# Substitutions in an antibody Fv against PRTRC system protein C

The target, bacterial PRTRC system protein C: MAIQTTTLTRSFSYGGMTLPDPGKSLSLEDVRDVYAAAYPELVSASIEGPEKRGDNLIYTFKKGVGTKG

The starting Fv, numbered sequentially along each chain: VH: EVQLVESGGGLVQPGGSLRLSCAASGFTFSDRLMNWVRQAPGKGLEWVGEIREKSDIYTTHYAESVKGRFTISRDDSKNSLYLQMNSLKTEDTAVYYCARFGYSRRYGGGYYDGDSPWGQGTTVTVSS VL: DIVMTQTPLSLSVTPGQPASISCKSSQSYLGPFYDLLLNWVLQKPGQSPQRLIYEVSNRASGVPDRFSGSGSGTDFTLKISRVEAEDVGVYYCMQNYDRLTFGQGTKLEIK

Modelled complex:
Amino acid sequence: MAIQTTTLTRSFSYGGMTLPDPGKSLSLEDVRDVYAAAYPELVSASIEGPEKRGDNLIYTFKKGVGTKG
Amino acid sequence: EVQLVESGGGLVQPGGSLRLSCAASGFTFSDRLMNWVRQAPGKGLEWVGEIREKSDIYTTHYAESVKGRFTISRDDSKNSLYLQMNSLKTEDTAVYYCARFGYSRRYGGGYYDGDSPWGQGTTVTVSS
Amino acid sequence: DIVMTQTPLSLSVTPGQPASISCKSSQSYLGPFYDLLLNWVLQKPGQSPQRLIYEVSNRASGVPDRFSGSGSGTDFTLKISRVEAEDVGVYYCMQNYDRLTFGQGTKLEIK
Repeated sequence: MAIQTTTLTRSFSYGGMTLPDPGKSLSLEDVRDVYAAAYPELVSASIEGPEKRGDNLIYTFKKGVGTKG
Repeated sequence: EVQLVESGGGLVQPGGSLRLSCAASGFTFSDRLMNWVRQAPGKGLEWVGEIREKSDIYTTHYAESVKGRFTISRDDSKNSLYLQMNSLKTEDTAVYYCARFGYSRRYGGGYYDGDSPWGQGTTVTVSS
Repeated sequence: DIVMTQTPLSLSVTPGQPASISCKSSQSYLGPFYDLLLNWVLQKPGQSPQRLIYEVSNRASGVPDRFSGSGSGTDFTLKISRVEAEDVGVYYCMQNYDRLTFGQGTKLEIK
């Protein structure tokens, strides 16, 4: 596998909303914690993905318990 | 307590190779993006590169000065971060640190996770 | 790449007097939470670097309250209200929004 030189853009989804990346050098757990300040239910959310669409990687926060398919 | 311990430094000739290790403890290593940072003698701090956690598909990024020559990897089962350095140049002479930086803001009764120590570093000398 | 530019690069301060260090970034990103990922790091003589300030203005654990950080946009400041002998070292600003980039460092010495 070649070392990747192309920048892939992360973005986040929650409840149908698109959430911008708050810091490109943050772990996904850190990103969730940033958004948990505005959406407290995300504290225990699972992080699903990525789904690749072109040069974008889309991560989805899923709130709640045991709902992961 | 969080600890980061670098090892594997040494003297190597230009064009040579060296592999550095960083042993991590005191936090959930597999969930964290990790960085290598270096400091040439008498100079400032320079970012070398990053590797993201498994859930962020282990994506790596490198400073332009090392791209194509250095490879960052990790072994989550050993809580270990690695830097493979190939085609070494005299300007790669430095103390190398591993580091973790994250979001430290407290929320909802949780507390920040921002007190990552810097290790003691490991010295790489590239000299004829 | 986000370039961090520090001024001054060297300070010589009489003990007990204040000190101020400026850091400018080539780019700003405040996001919807306008949280800033700007840090201040101190490297004391012969030691590894240690974090002083995270997220612009929050002191890391064990950092005395004579250290304070402020700023927004592209302009950030570290202040030491009363410099002490133990404060000697090189101070770096650092952003971790997009990769990590450091300022050139400011060497603080006691007069």

All structures and binding effects described here were computed, and none was measured.

## Round 1: VH S55M

The VH S55M variant was predicted to be about as able to bind as the starting Fv. VH Ser55, in CDR-H2, had only grazed target Leu28, Pro50 and Tyr59. Methionine lay against target Leu28, Ile47 and Tyr59, and its backbone hydrogen-bonded to that tyrosine. Those fuller contacts brought no clear gain, so the starting Fv remained the parent sequence, the best design so far.

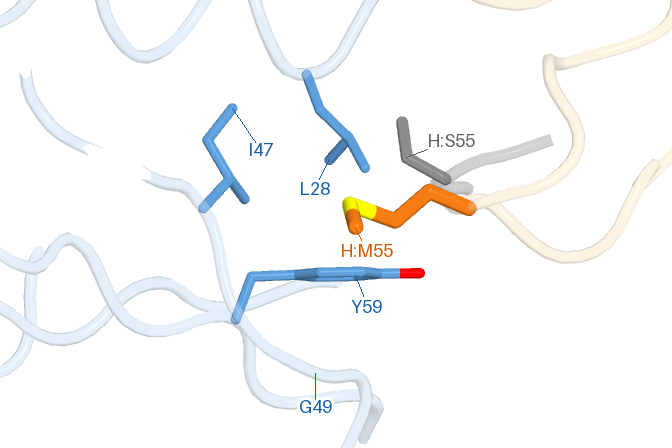
VH S55M, with the old side chain in gray, the new one in orange, and target Leu28, Ile47 and Tyr59 in blue. Each close-up shows one of several predicted models, with close polar atoms joined by dashes; the text counts only contacts that most of the models share.

## Round 2: VH D56F and Y107H

Applied to the parent sequence, VH D56F and Y107H strongly disfavored predicted binding and were dropped. VH Asp56, in CDR-H2, had formed a salt bridge with target Arg10, hydrogen-bonded to target Tyr59 and rested on target Leu28. VH Tyr107, in CDR-H3, had made only glancing contact. The variant could not be placed reliably on the target, but phenylalanine cannot supply a carboxylate's polar bonds, which made D56F the likelier cause.

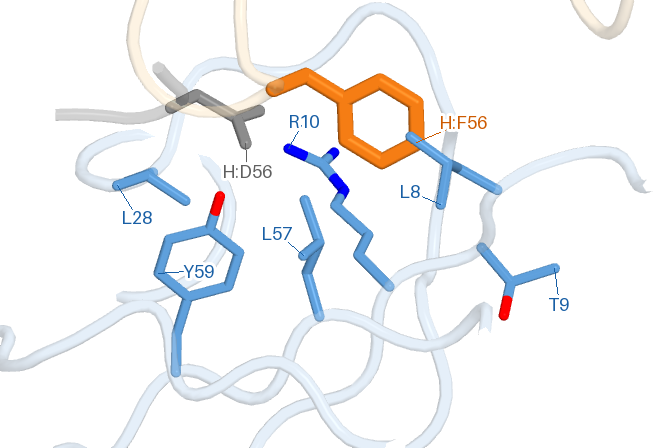
VH D56F with target Arg10, Leu28 and Tyr59.

## Round 3: VH D56Q and VL L37F

VH D56Q with VL L37F was unfavorable for predicted binding, and the parent sequence stood. Glutamine can hydrogen-bond but lacks the charge to pair with target Arg10. In CDR-L1, VL Leu37 had sat against target Leu26, where a ring may have been too bulky. With no dependable model of this complex, both explanations stayed tentative.

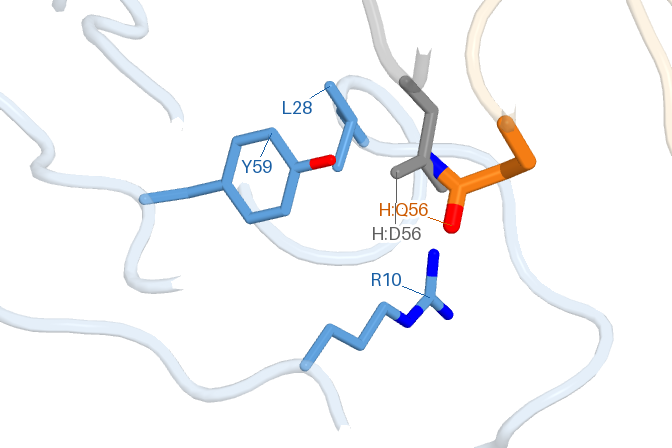
VH D56Q with target Arg10, Leu28 and Tyr59.

## Round 4: VH Y103N and VL Y97N

VH Y103N and VL Y97N were expected to leave the Fv far less able to bind, and neither was kept. Consider what the tyrosines had been doing. VH Tyr103, in CDR-H3, lay along the target helix at Asp30, Asp33 and Val34, while VL Tyr97, in CDR-L3, covered the target loop at Pro22 and Gly23. Small, polar asparagines probably could not replace those broad surfaces, although the variant's placement was too uncertain to confirm it.

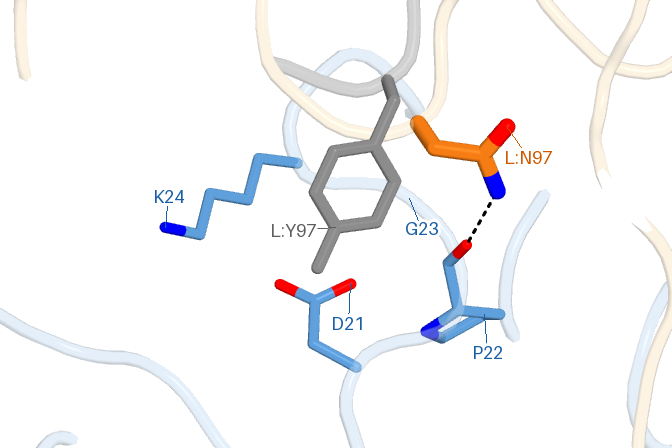
VL Y97N with target Pro22, Gly23 and Lys24.

## Round 5: VH D56E, VH R106L and VL L100P

In the parent sequence, VH D56E, VH R106L and VL L100P disfavored modelled binding and were discarded. VH Glu56 kept the salt bridge to target Arg10 but lost the hydrogen bond to target Tyr59, perhaps because it was a carbon longer. VH position 106 made no lasting contact before or after, and VL Pro100 just reached target Ser25. Elsewhere, VH Glu50 lost its hydrogen bond to target Ser25, and VH Ile57 came off target Pro50. Any of the substitutions could have contributed.

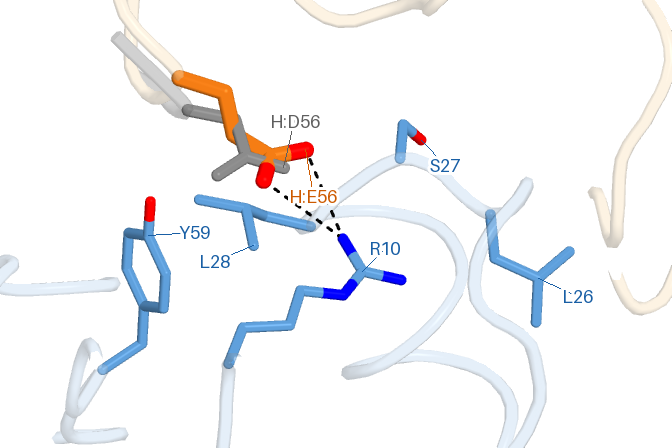
VH D56E with target Arg10, Leu28 and Tyr59.

## Round 6: VL G31N and N96F

VL G31N with N96F was favorable for predicted binding, and the pair entered the parent sequence. In CDR-L3, Asn96 had skimmed target Ser25 and Leu26, whereas Phe96 settled against that leucine. In CDR-L1, Asn31 brushed target Asp21 and Pro22, where glycine had made no stable contact. Covering a hydrophobic side chain plausibly outweighed a backbone hydrogen bond lost between VL Tyr97 and target Ser25, though neither substitution was tried alone.

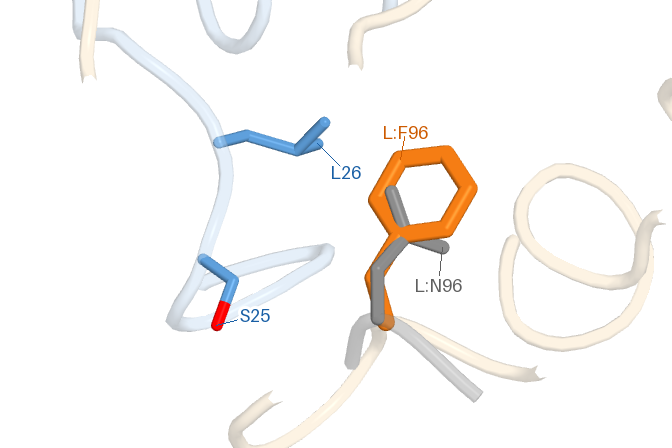
VL N96F with target Ser25 and Leu26.

## Round 7: VH R52K

The VH R52K variant was computed to be better able to bind, and it became the parent sequence. In CDR-H2, Arg52 had hydrogen-bonded to the backbone of target Lys24 while pressing against target Arg10, another positive charge. Lysine kept the hydrogen bond and stayed near that arginine without pressing on it, which may have eased the repulsion.

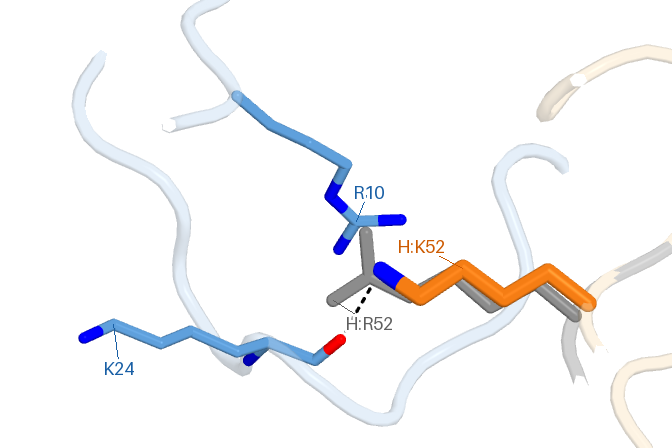
VH R52K with target Arg10 and Lys24.

## Round 8: VL Y97R

Applied to the parent sequence, VL Y97R heavily disfavored predicted binding and was rejected. In this parent, VL Tyr97 covered target Pro22 and Gly23 and paired backbone to backbone with both target Lys24 and Ser25. Arginine held no consistent contact, and the Fv sat differently on the target. That suggested the tyrosine helped to set the binding orientation.

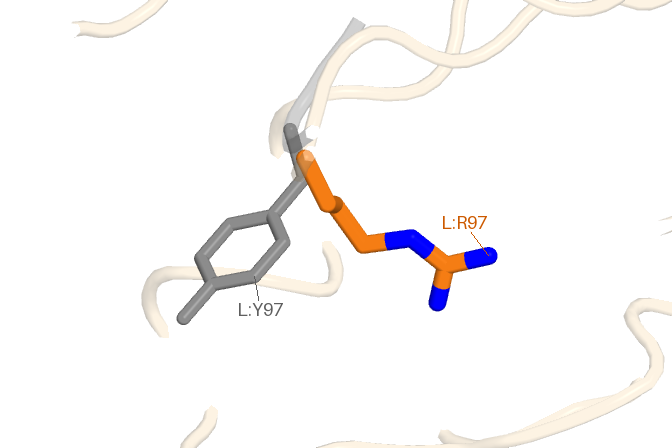
VL Y97R, with the old binder laid onto the new pose and no target residue near enough to draw.

## Round 9: VH D31E and Y107L

VH D31E with Y107L was unfavorable for computed binding, so the parent sequence stayed. In CDR-H1, Glu31 still put a negative charge against target Glu29, just as aspartate had. VH Leu107 lost the tyrosine's light touch on target Asp33, which VH Arg105 now contacted. These small shifts did not clearly explain the decline.

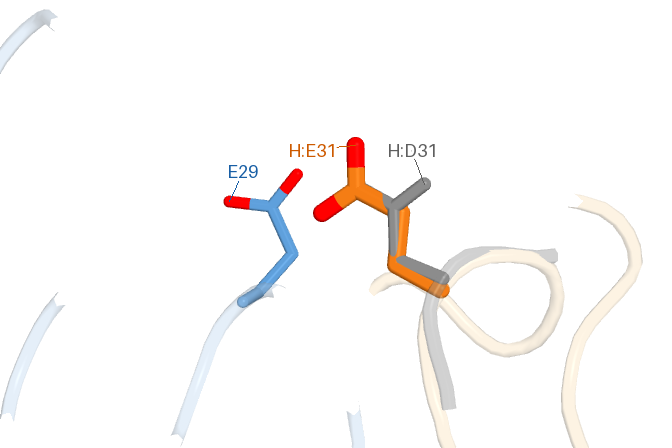
VH D31E with target Glu29.

## Round 10: VH D31S, VH S55M and VL R99G

VH D31S, VH S55M and VL R99G were predicted to leave the Fv better able to bind, and all were carried forward. VH Ser31 replaced the charge conflict at target Glu29 with a hydrogen bond, and VH Arg32 gained a salt bridge to the same glutamate. VH Met55 reached target Leu28 and Ile47 and bonded through its backbone to target Tyr59, while VH Ile57 left target Pro50. VL Gly99 preserved the arginine's backbone hydrogen bond to target Ser25.

Recall that S55M alone had been neutral in an earlier parent. Relief of repulsion was therefore an appealing explanation, but this round did not isolate it.

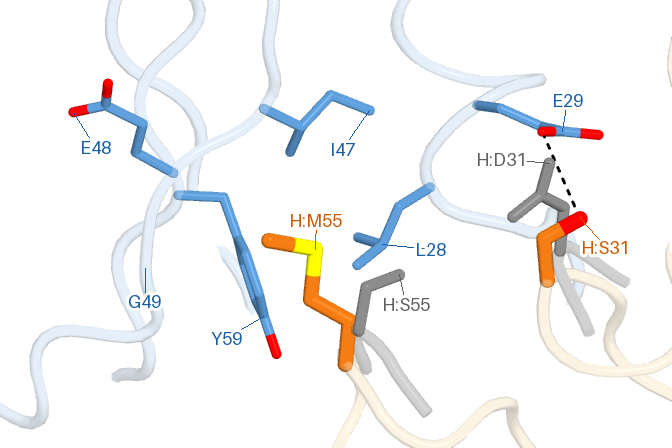
VH S55M and D31S with target Leu28, Glu29, Ile47 and Tyr59.

## Round 11: VH G102N

Added to the parent sequence, VH G102N was roughly binding-neutral in the prediction and was not adopted. In CDR-H3, Gly102 had lightly touched target Leu26 and Asp30, and asparagine grazed only the latter. VH Glu53 gained packing against target Leu28, with no evident benefit.

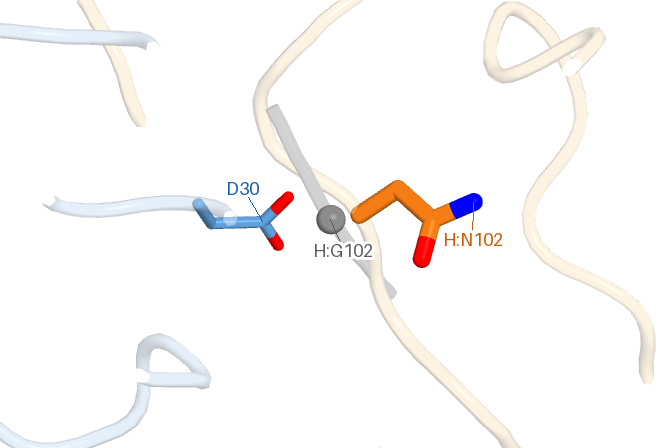
VH G102N with target Asp30.

## Round 12: VH L33N, VL F33V and VL Y97H

Together, VH L33N, VL F33V and VL Y97H were highly unfavorable for predicted binding and were dropped. In CDR-H1, Asn33 traded leucine's packing against target Ser25 and Ser27 for hydrogen bonds to the target backbone at Ser25 and Leu26. In CDR-L1, Val33 still met target Pro22 and Val34 but no longer reached Tyr35. VL His97 retained only the backbone bond to target Lys24. VH Ser31 and Arg32 also let go of target Glu29. A few new contacts apparently could not offset such widespread losses.

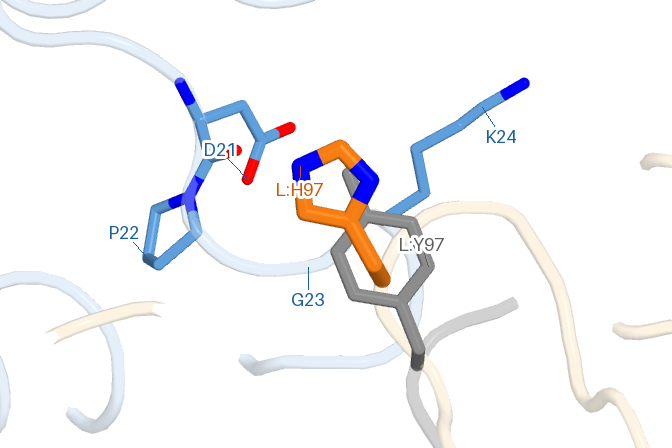
VL Y97H with target Pro22, Gly23 and Lys24.

## Round 13: VH S31R, L33P and E53D

The variant with VH S31R, L33P and E53D was expected to be less able to bind, and it was set aside. VH Arg31 formed a salt bridge with target Glu29, but VH Arg32 lost its own to that residue. VH Pro33, having no amide hydrogen, lost the backbone bond to target Ser27, and the shorter VH Asp53 no longer bonded to the backbone of target Leu28. VL Gly99 also lost its bond to target Ser25. These hydrogen bonds may have mattered more than a new salt bridge between VH Arg106 and target Asp30.

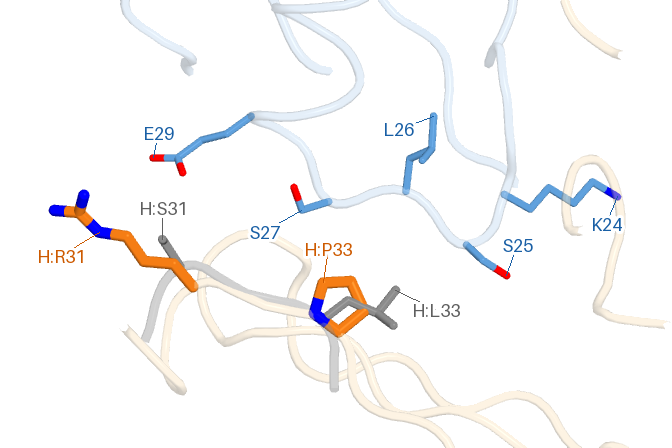
VH L33P and S31R with target Ser25, Ser27 and Glu29.

## Round 14: VH Y103R, VL F96Y and VL Y97I

Applied to the parent sequence, VH Y103R, VL F96Y and VL Y97I disfavored modelled binding and were not kept. VH Arg103 held the backbone bond to target Asp30 and added a bond to the backbone of target Asp33, but packed against only Val34 of that helix. VL Tyr96 still covered target Leu26. VL Ile97 lost target Pro22, Gly23 and Ser25, keeping just the backbone bond to Lys24. Reduced aromatic packing was again a plausible cause.

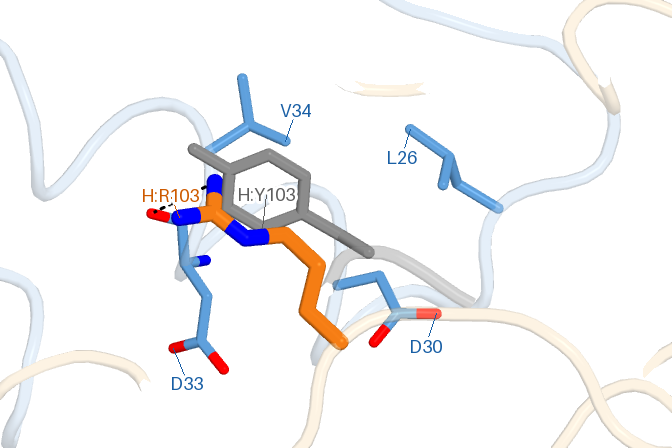
VH Y103R with target Asp30, Asp33 and Val34.

## Round 15: VH K52Q and M55N

VH K52Q with M55N was very unfavorable for predicted binding, and the parent sequence stood. VH Gln52 removed the positive charge near target Arg10, and its hydrogen bond moved from the target backbone at Lys24 to Leu26. VH Asn55 kept the backbone bond to target Tyr59 but gave up the hydrophobic contacts with target Leu28 and Ile47. CDR-H1 also lost its bonds to target Glu29 and Ser27, so the disturbance seemed to spread beyond the substituted loop.

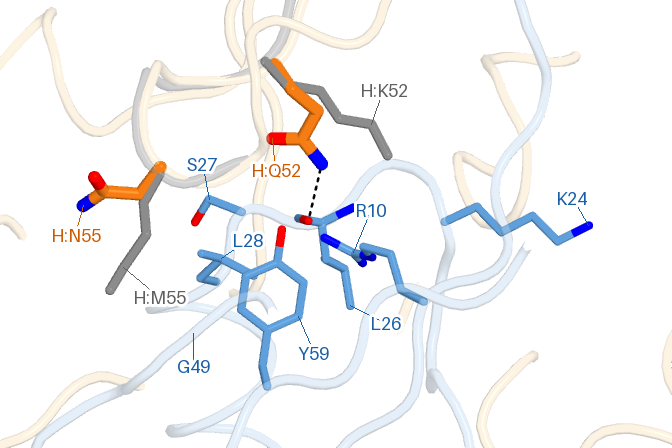
VH M55N and K52Q with target Arg10, Lys24, Leu26, Leu28 and Tyr59.

## The resulting design and what the predictions favored

The best design carried VH D31S, R52K and S55M with VL G31N, N96F and R99G. It was predicted to bind far better than the starting Fv, and its interface was modelled with confidence.

Its sequence: VH: EVQLVESGGGLVQPGGSLRLSCAASGFTFSSRLMNWVRQAPGKGLEWVGEIKEKMDIYTTHYAESVKGRFTISRDDSKNSLYLQMNSLKTEDTAVYYCARFGYSRRYGGGYYDGDSPWGQGTTVTVSS VL: DIVMTQTPLSLSVTPGQPASISCKSSQSYLNPFYDLLLNWVLQKPGQSPQRLIYEVSNRASGVPDRFSGSGSGTDFTLKISRVEAEDVGVYYCMQFYDGLTFGQGTKLEIK

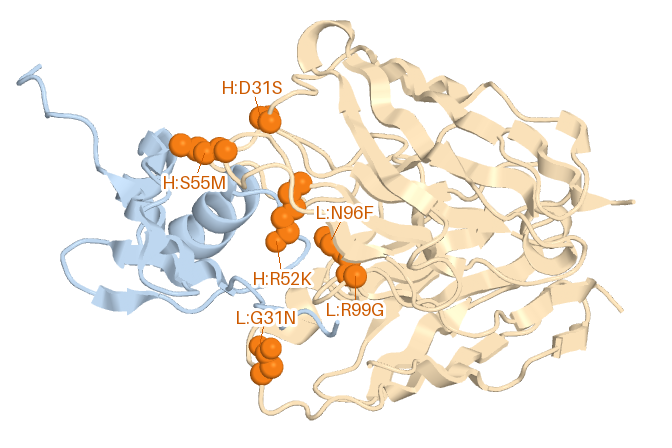
The whole final complex, with the target in pale blue, the binder in pale orange and the side chains that differ from the start as orange spheres.

So what did this target want from a binder? The predictions favored aromatic cover over its loop and adjoining helix: VL Tyr97 on target Pro22 and Gly23, VL Phe96 on target Leu26, and VL Phe33 and VH Tyr103 around target Val34. The evidence was clearest for VL Tyr97, since every variant that replaced it fared worse, including a single substitution. VL Leu37, VH Leu33 and VH Met55 added nonpolar packing, although the methionine gave no clear gain alone.

Around that surface, the predictions favored polar side chains of suitable charge and length. These were VH Asp56 for target Arg10 and Tyr59, lysine over arginine at VH position 52, VH Glu53 for the backbone of target Leu28, and a small, neutral VH Ser31 beside Arg32 for target Glu29 and Asp30.

They disfavored designs that stripped out those aromatic rings, replaced VH Asp56, put proline at VH position 33 or turned hydrophobic contact residues into asparagine. Most of those substitutions came in combinations, so their individual costs remained inferences.